# Shaping a minibinder against a cis-CaaD-like tautomerase

The binder covered a mostly helical surface of its target, a tautomerase cis-CaaD-like domain-containing protein. That surface combined nonpolar side chains, including leucine, methionine and valines, with an aspartate and several glutamates.

Target sequence: MPYWEIFTPENAFTPDDKEQLSEAITSIYVDYVNLPRFYVVVLFKDMPKETMYVGGKANNNFVRIRLDHIARQMETAEVRALMMTVAEEKLAPFIKERGYDWEIHIDETPMDLWRTQGLVPPPPESDMEKLWAKENRPIPYDVAAS

The starting design was an 80-residue minibinder that met this surface with two helices.

Starting sequence: GLSRRRQLRRAKRRIRRDLRDLLGRHARFAKRIYRKSVREHGNENTLEARMAKKLYNDLPKDYERRLKAMLKRAKKKYSQ

The two are predicted to dock like this:
Amino acid sequence: MPYWEIFTPENAFTPDDKEQLSEAITSIYVDYVNLPRFYVVVLFKDMPKETMYVGGKANNNFVRIRLDHIARQMETAEVRALMMTVAEEKLAPFIKERGYDWEIHIDETPMDLWRTQGLVPPPPESDMEKLWAKENRPIPYDVAAS
Amino acid sequence: GLSRRRQLRRAKRRIRRDLRDLLGRHARFAKRIYRKSVREHGNENTLEARMAKKLYNDLPKDYERRLKAMLKRAKKKYSQ
């Protein structure tokens, strides 16, 4: 499950901005790795003035992004570099091109440390994962049989 | 100082140049990774080759979309 936390200055994004950026982020995973759309969770957090500090000074023009990847692991330096380039392409219209300072990093969590609706997510590219993508929801299944 | 019309014209040229240069760097990067992966594996079925190919193929459309948005924002900034 890609989980994105986007910390912004107060009122940096309208509801329409959030919807468009969330869709742009979701498209990365759908288009590049065929994840179920519902795997992608994006949380926007407005930060009050004087709560974001960079280099020991308050910065009220800074967008900080962190995210976790679970459903797919980026095993090579090439995949990691491609991911960072794709992320920059999707984020730039909302962040860099609007004059914000910003920083992003990605964590990876072992897939066996993940549950959705109490279910064990199916293996990458399995038939059950494809069914979850088609239905866009978790579906109970027999983990021992998969 | 520069008039607003002259400032807008300069901003448009900078935007076009910077965006073209950025997307050129991304295209060369994607192409390099694609070629290396295909050479190493004998096919394009790896994740890195598929991602690199898609990134490369999407860049022209992304360029047009970003350029339009940046020019619109510049027009608003210097036309007020």

All structures and changes in binding described here were computed predictions, with no laboratory measurement behind them. Each variant made one replacement in the working design, meaning the best binder found up to that point.

## L55V

Binder L55, in helix 2, rested against target T85 and V86. With valine there, predicted affinity was far lower. No reliable bound arrangement emerged, so the cause could only be inferred: valine is shorter and less suited to a helix, and may have failed to fill the space.

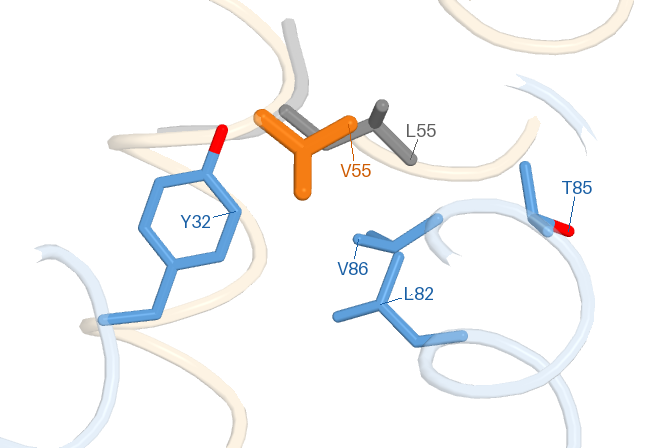
L55V beside target Y32, L82, T85 and V86, with the old side chain in gray, the new one in orange and target residues in blue. These views use one predicted model apiece and draw its polar contacts as dashes; the discussion ignores those that don't recur across predictions.

## L67K

In helix 2, binder L67 had no lasting contact with the target. The lysine variant ranked about the same and was not kept. Lysine made no steady contact either, which probably explains why such different chemistry was tolerated.

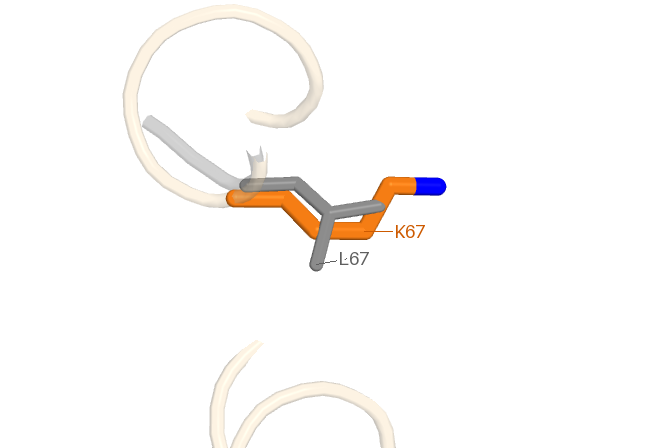
L67K, with no target residue near enough to draw.

## R66A

Binder R66, in helix 2, formed salt bridges with target E89 and E97 and lay against P93 and E97. Alanine was predicted to impair binding. It only grazed target E97, suggesting that arginine's reach and positive charge had been useful on this acidic patch.

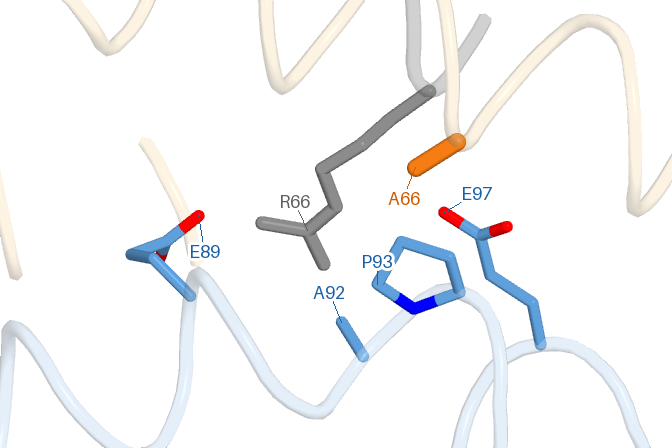
R66A with target E89, A92, P93 and E97.

## M51Y

From helix 2, binder M51 nestled among target Y32, L82 and M83. The tyrosine variant ranked far lower and could not be placed on the target with confidence. A flexible methionine can bend to fit nonpolar neighbors, whereas a rigid ring with a polar tip may have been too awkward.

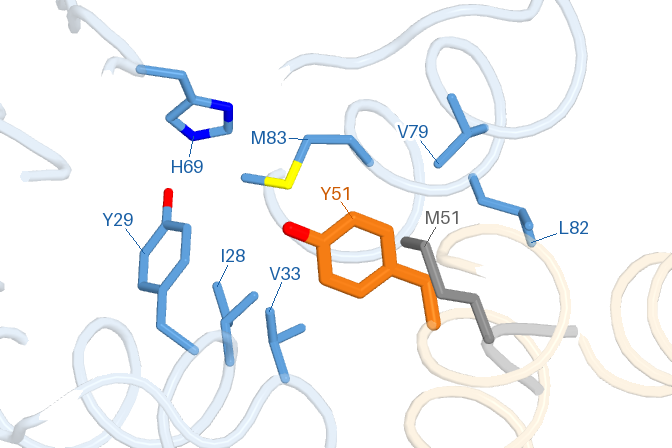
M51Y among target residues including Y29, V33, V79, L82 and M83.

## R66Q

Glutamine replaced binder R66, the salt-bridge partner of target E89 and E97. Predicted affinity was lower. Glutamine hydrogen-bonded to target E89 and K96 and touched A92, K96 and E97. Distant contacts shifted too: binder L47 moved from target V79 to Y32 and V33, and binder A52 lost target L82. Neutral hydrogen bonds apparently could not substitute for the charge pairs.

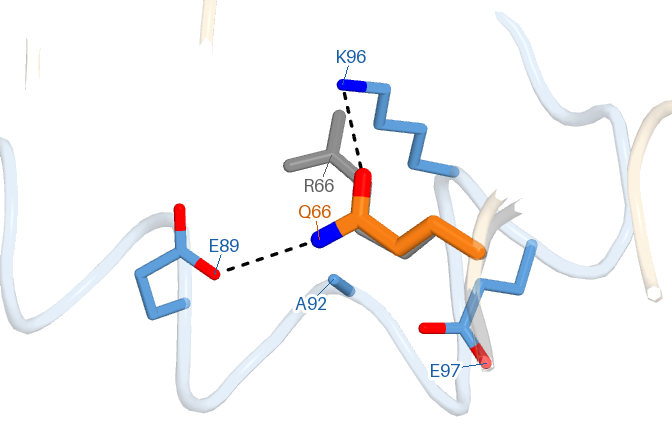
R66Q near target E89, A92, K96 and E97, with the old binder superimposed on the new pose.

## R66V

Binder R66, which bridged target E89 and E97, was changed to valine. This variant ranked lower, and its placement on the target was uncertain. Alanine, glutamine and valine all lack arginine's charge and length, the likeliest common reason for their results.

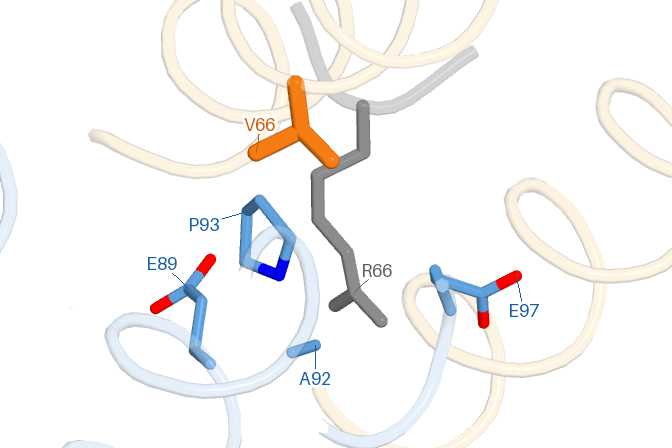
R66V alongside target E89, A92, P93 and E97.

## A52L

The small side chain of binder A52, in helix 2, touched target L82. Leucine was predicted to impair binding severely. No dependable complex was obtained, but crowding was a plausible cause: extra nonpolar bulk helps only where there is room for it.

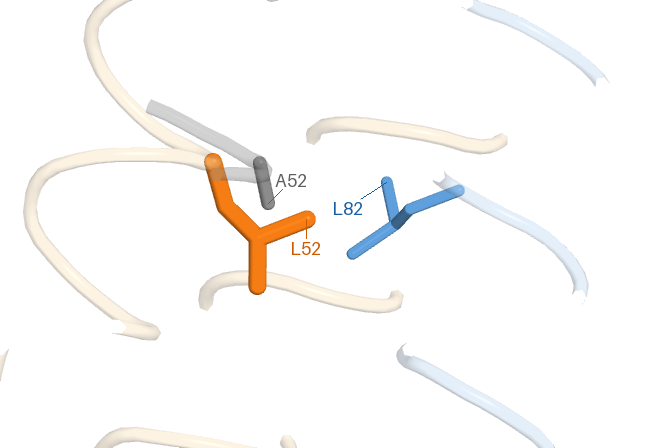
A52L beside target L82, with the variant superimposed on the earlier design's pose.

## S37Y

Binder S37, in helix 1, made no consistent contact with the target. With tyrosine, predicted affinity was higher, and this variant became the working design. Y37 lay against target E78 and hydrogen-bonded to it, although binder I33 lost contact with target L82. The longer side chain probably helped by spanning a gap that serine could not.

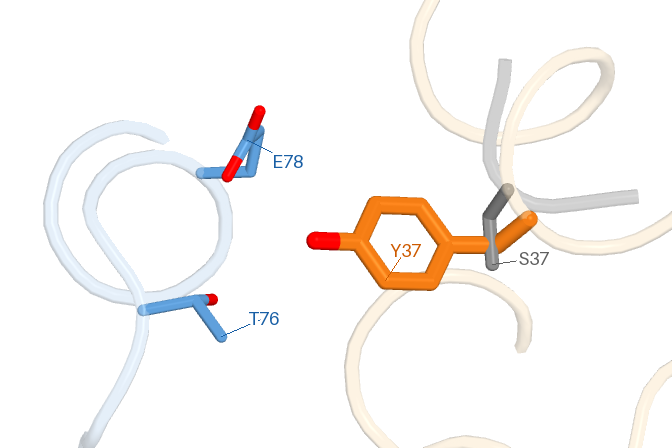
S37Y with target T76 and E78.

## R50E

In the new working design, binder R50 in helix 2 formed a salt bridge with target E125. Reversing its charge with glutamate gave a far lower predicted affinity. E50 held no steady target contact, while binder I33 regained target L82. The lost bridge, perhaps together with repulsion between acidic side chains, was the likely cause.

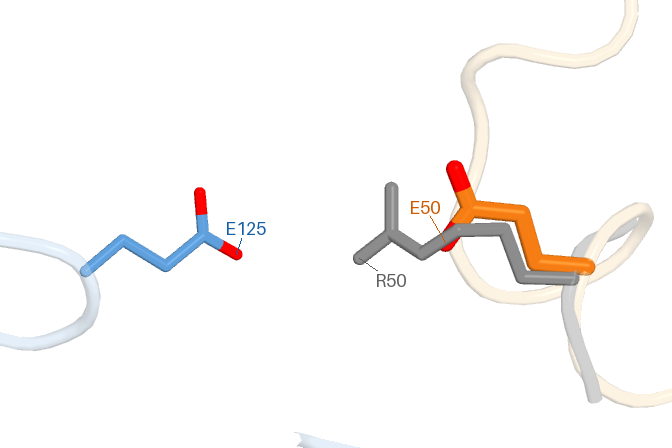
R50E and target E125.

## L47V

Binder L47, in helix 2, leaned on target V79. The valine variant ranked higher, so L47V joined S37Y in the working design. V47 still touched target V79, and binder L59 now reached target E89. The smaller side chain may have let the helix settle more favorably, though the local contact alone did not explain the gain.

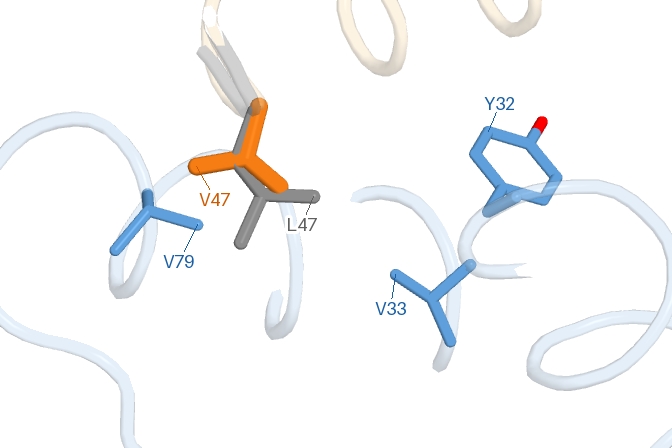
L47V near target Y32, V33 and V79.

## H26R

In helix 1, binder H26 lay against target T85 and E89 and hydrogen-bonded to E89. Arginine left predicted affinity essentially unchanged and was not carried forward. It touched target T85, E88 and E89 and formed salt bridges with both glutamates. The cost of restraining a flexible side chain and displacing water from the charges may have offset those bridges.

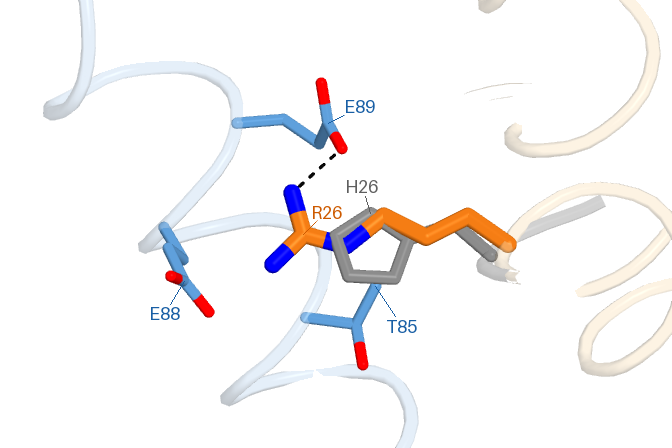
H26R with target T85, E88 and E89.

## R73P

Binder R73, in helix 2, sat near another positive charge, target R98. Proline was predicted to impair binding. P73 had no lasting target contact, and binder E48 picked up target T76. Because proline lacks the backbone amide hydrogen used in helical bonding, disturbance of the helix may have outweighed any relief from repulsion.

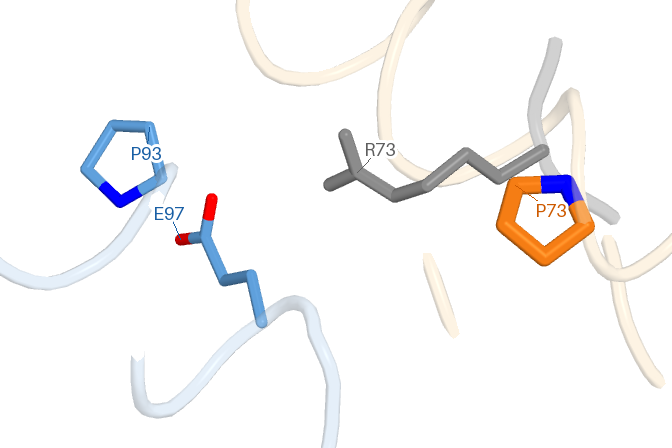
R73P beside target P93 and E97.

## F29W

The ring of binder F29, in helix 1, rested on target A81 and L82. The tryptophan variant ranked lower. W29 kept both partners and added target T85, but binder M51, L55 and L59 lost target M83, T85 and E89, respectively. Binder R65 also approached the like-charged target K90. The larger ring seemed to gain its contact at the expense of helix 2.

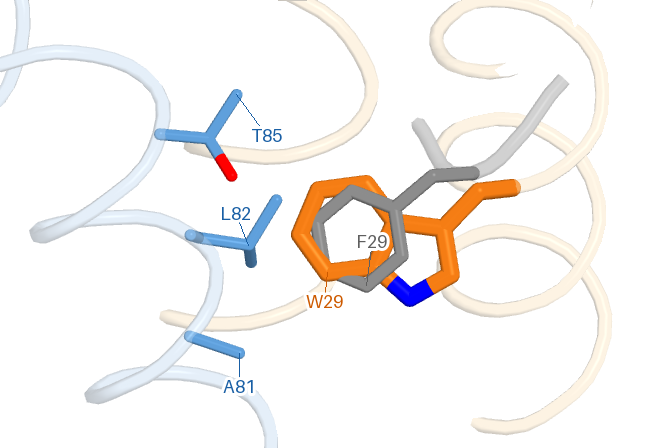
F29W against target A81, L82 and T85.

## F29Y

Tyrosine added a hydroxyl to binder F29, whose ring met target A81 and L82. Predicted affinity was far lower. Those contacts persisted, binder L59 lost target E89, and binder R73 gained a hydrogen bond to the backbone of target P93. These shifts did not account for so large a drop. As with tryptophan, a bigger ring bearing a polar group may have fitted this nonpolar spot poorly.

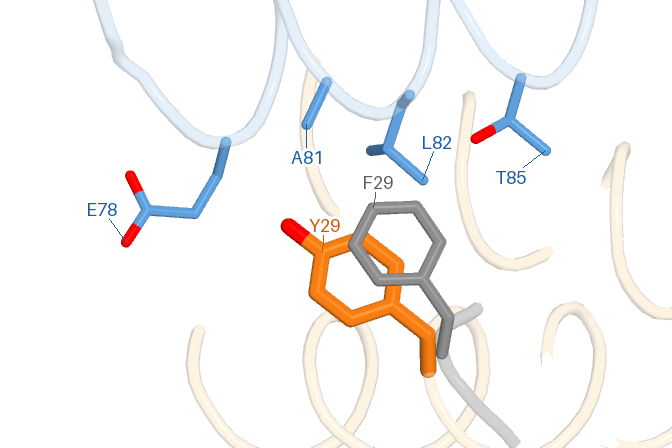
F29Y with target E78, A81, L82 and T85.

## M70H

Binder M70, in helix 2, lay along target E97. Replacing it with histidine produced a lower-ranking variant. H70 still touched target E97, but binder M51 lost target M83. The stiffer ring may have nudged the helix and loosened packing farther along it.

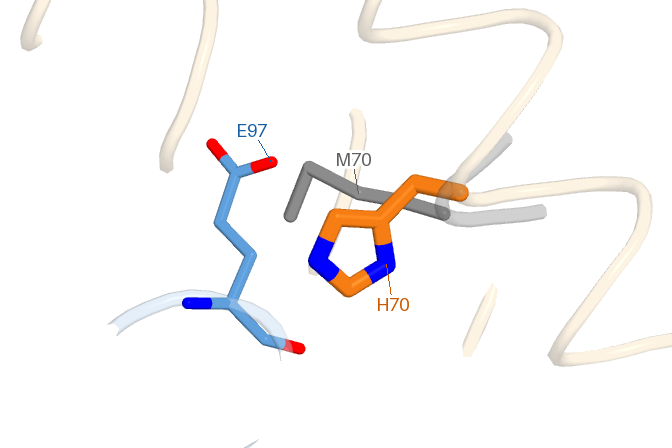
M70H next to target E97.

## L55M

Methionine took the place of binder L55, which contacted target T85 and V86. The replacement was predicted to impair binding. M55 retained both and reached target L82, while binder R73 gained target E97. However, target E89 lost its contact with binder L59 and its salt bridge with binder R66. Taken with L55V, this suggested that leucine's particular shape mattered beyond its nonpolar character.

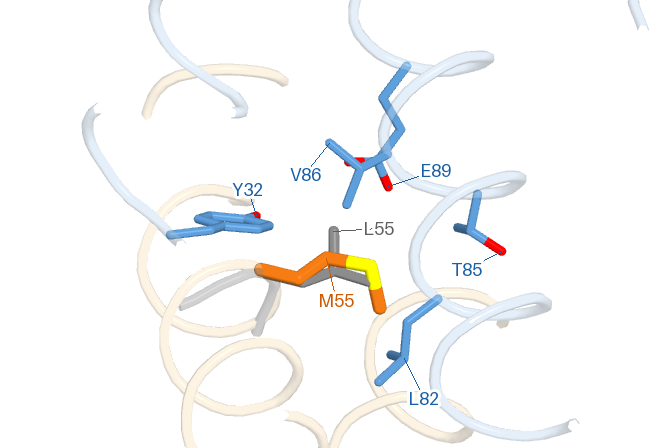
L55M among target Y32, L82, T85, V86 and E89.

## E64P

Binder E64, in helix 2, had no steady partner on the target. The proline variant ranked higher and became the working design. P64 had no steady partner either, but binder H26 gained target E88, binder F29 gained target T85, and binder D62 no longer sat near the like-charged target E89. Proline may have altered the helix's path and so improved the fit indirectly.

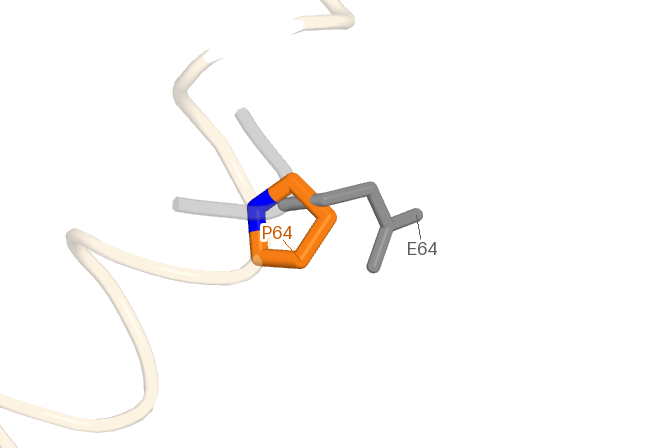
E64P, with no target residue close enough to show.

## The final design: S37Y+L47V+E64P

The best design overall carried S37Y+L47V+E64P. It ranked far higher than the starting design, and its interface was predicted with confidence.

Final sequence: GLSRRRQLRRAKRRIRRDLRDLLGRHARFAKRIYRKYVREHGNENTVEARMAKKLYNDLPKDYPRRLKAMLKRAKKKYSQ

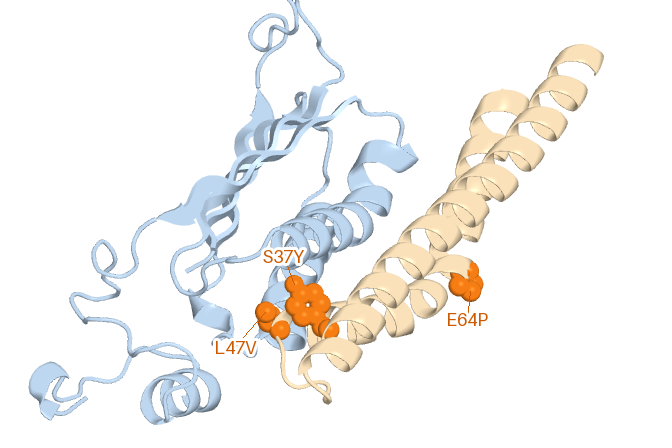
The whole final complex, with the target in pale blue, the binder in pale orange and the side chains of S37Y+L47V+E64P as orange spheres.

## What the predictions favored on this target

The predictions favored closely fitted nonpolar side chains over the target patch around L82. Binder F29, M51, A52 and L55 formed this core, and every replacement tried there ranked lower. The preferred set was a plain aromatic ring at 29, a flexible chain at 51, a small residue at 52 and leucine at 55. At binder position 47, valine was favored over leucine against target V79.

Around the core, the target's glutamates favored positive or hydrogen-bonding partners. Binder K36 and Y37 engaged target E78, and binder R66 bridged target E89 and E97, with methionine preferred to histidine at neighboring position 70. Binder position 26 accepted histidine or arginine. Arginine was also strongly preferred to glutamate at binder position 50, although its bridge to target E125 was not among the final contacts.

The changes to avoid were added bulk or altered shape in the core, loss of the positive charge at binder position 66, and charge reversal at 50. Proline depended on its setting, being favored at binder position 64 and disfavored at 73. Extra contacts at the replaced residue were an unreliable guide to predicted affinity, and had to be weighed against what happened across the rest of the interface.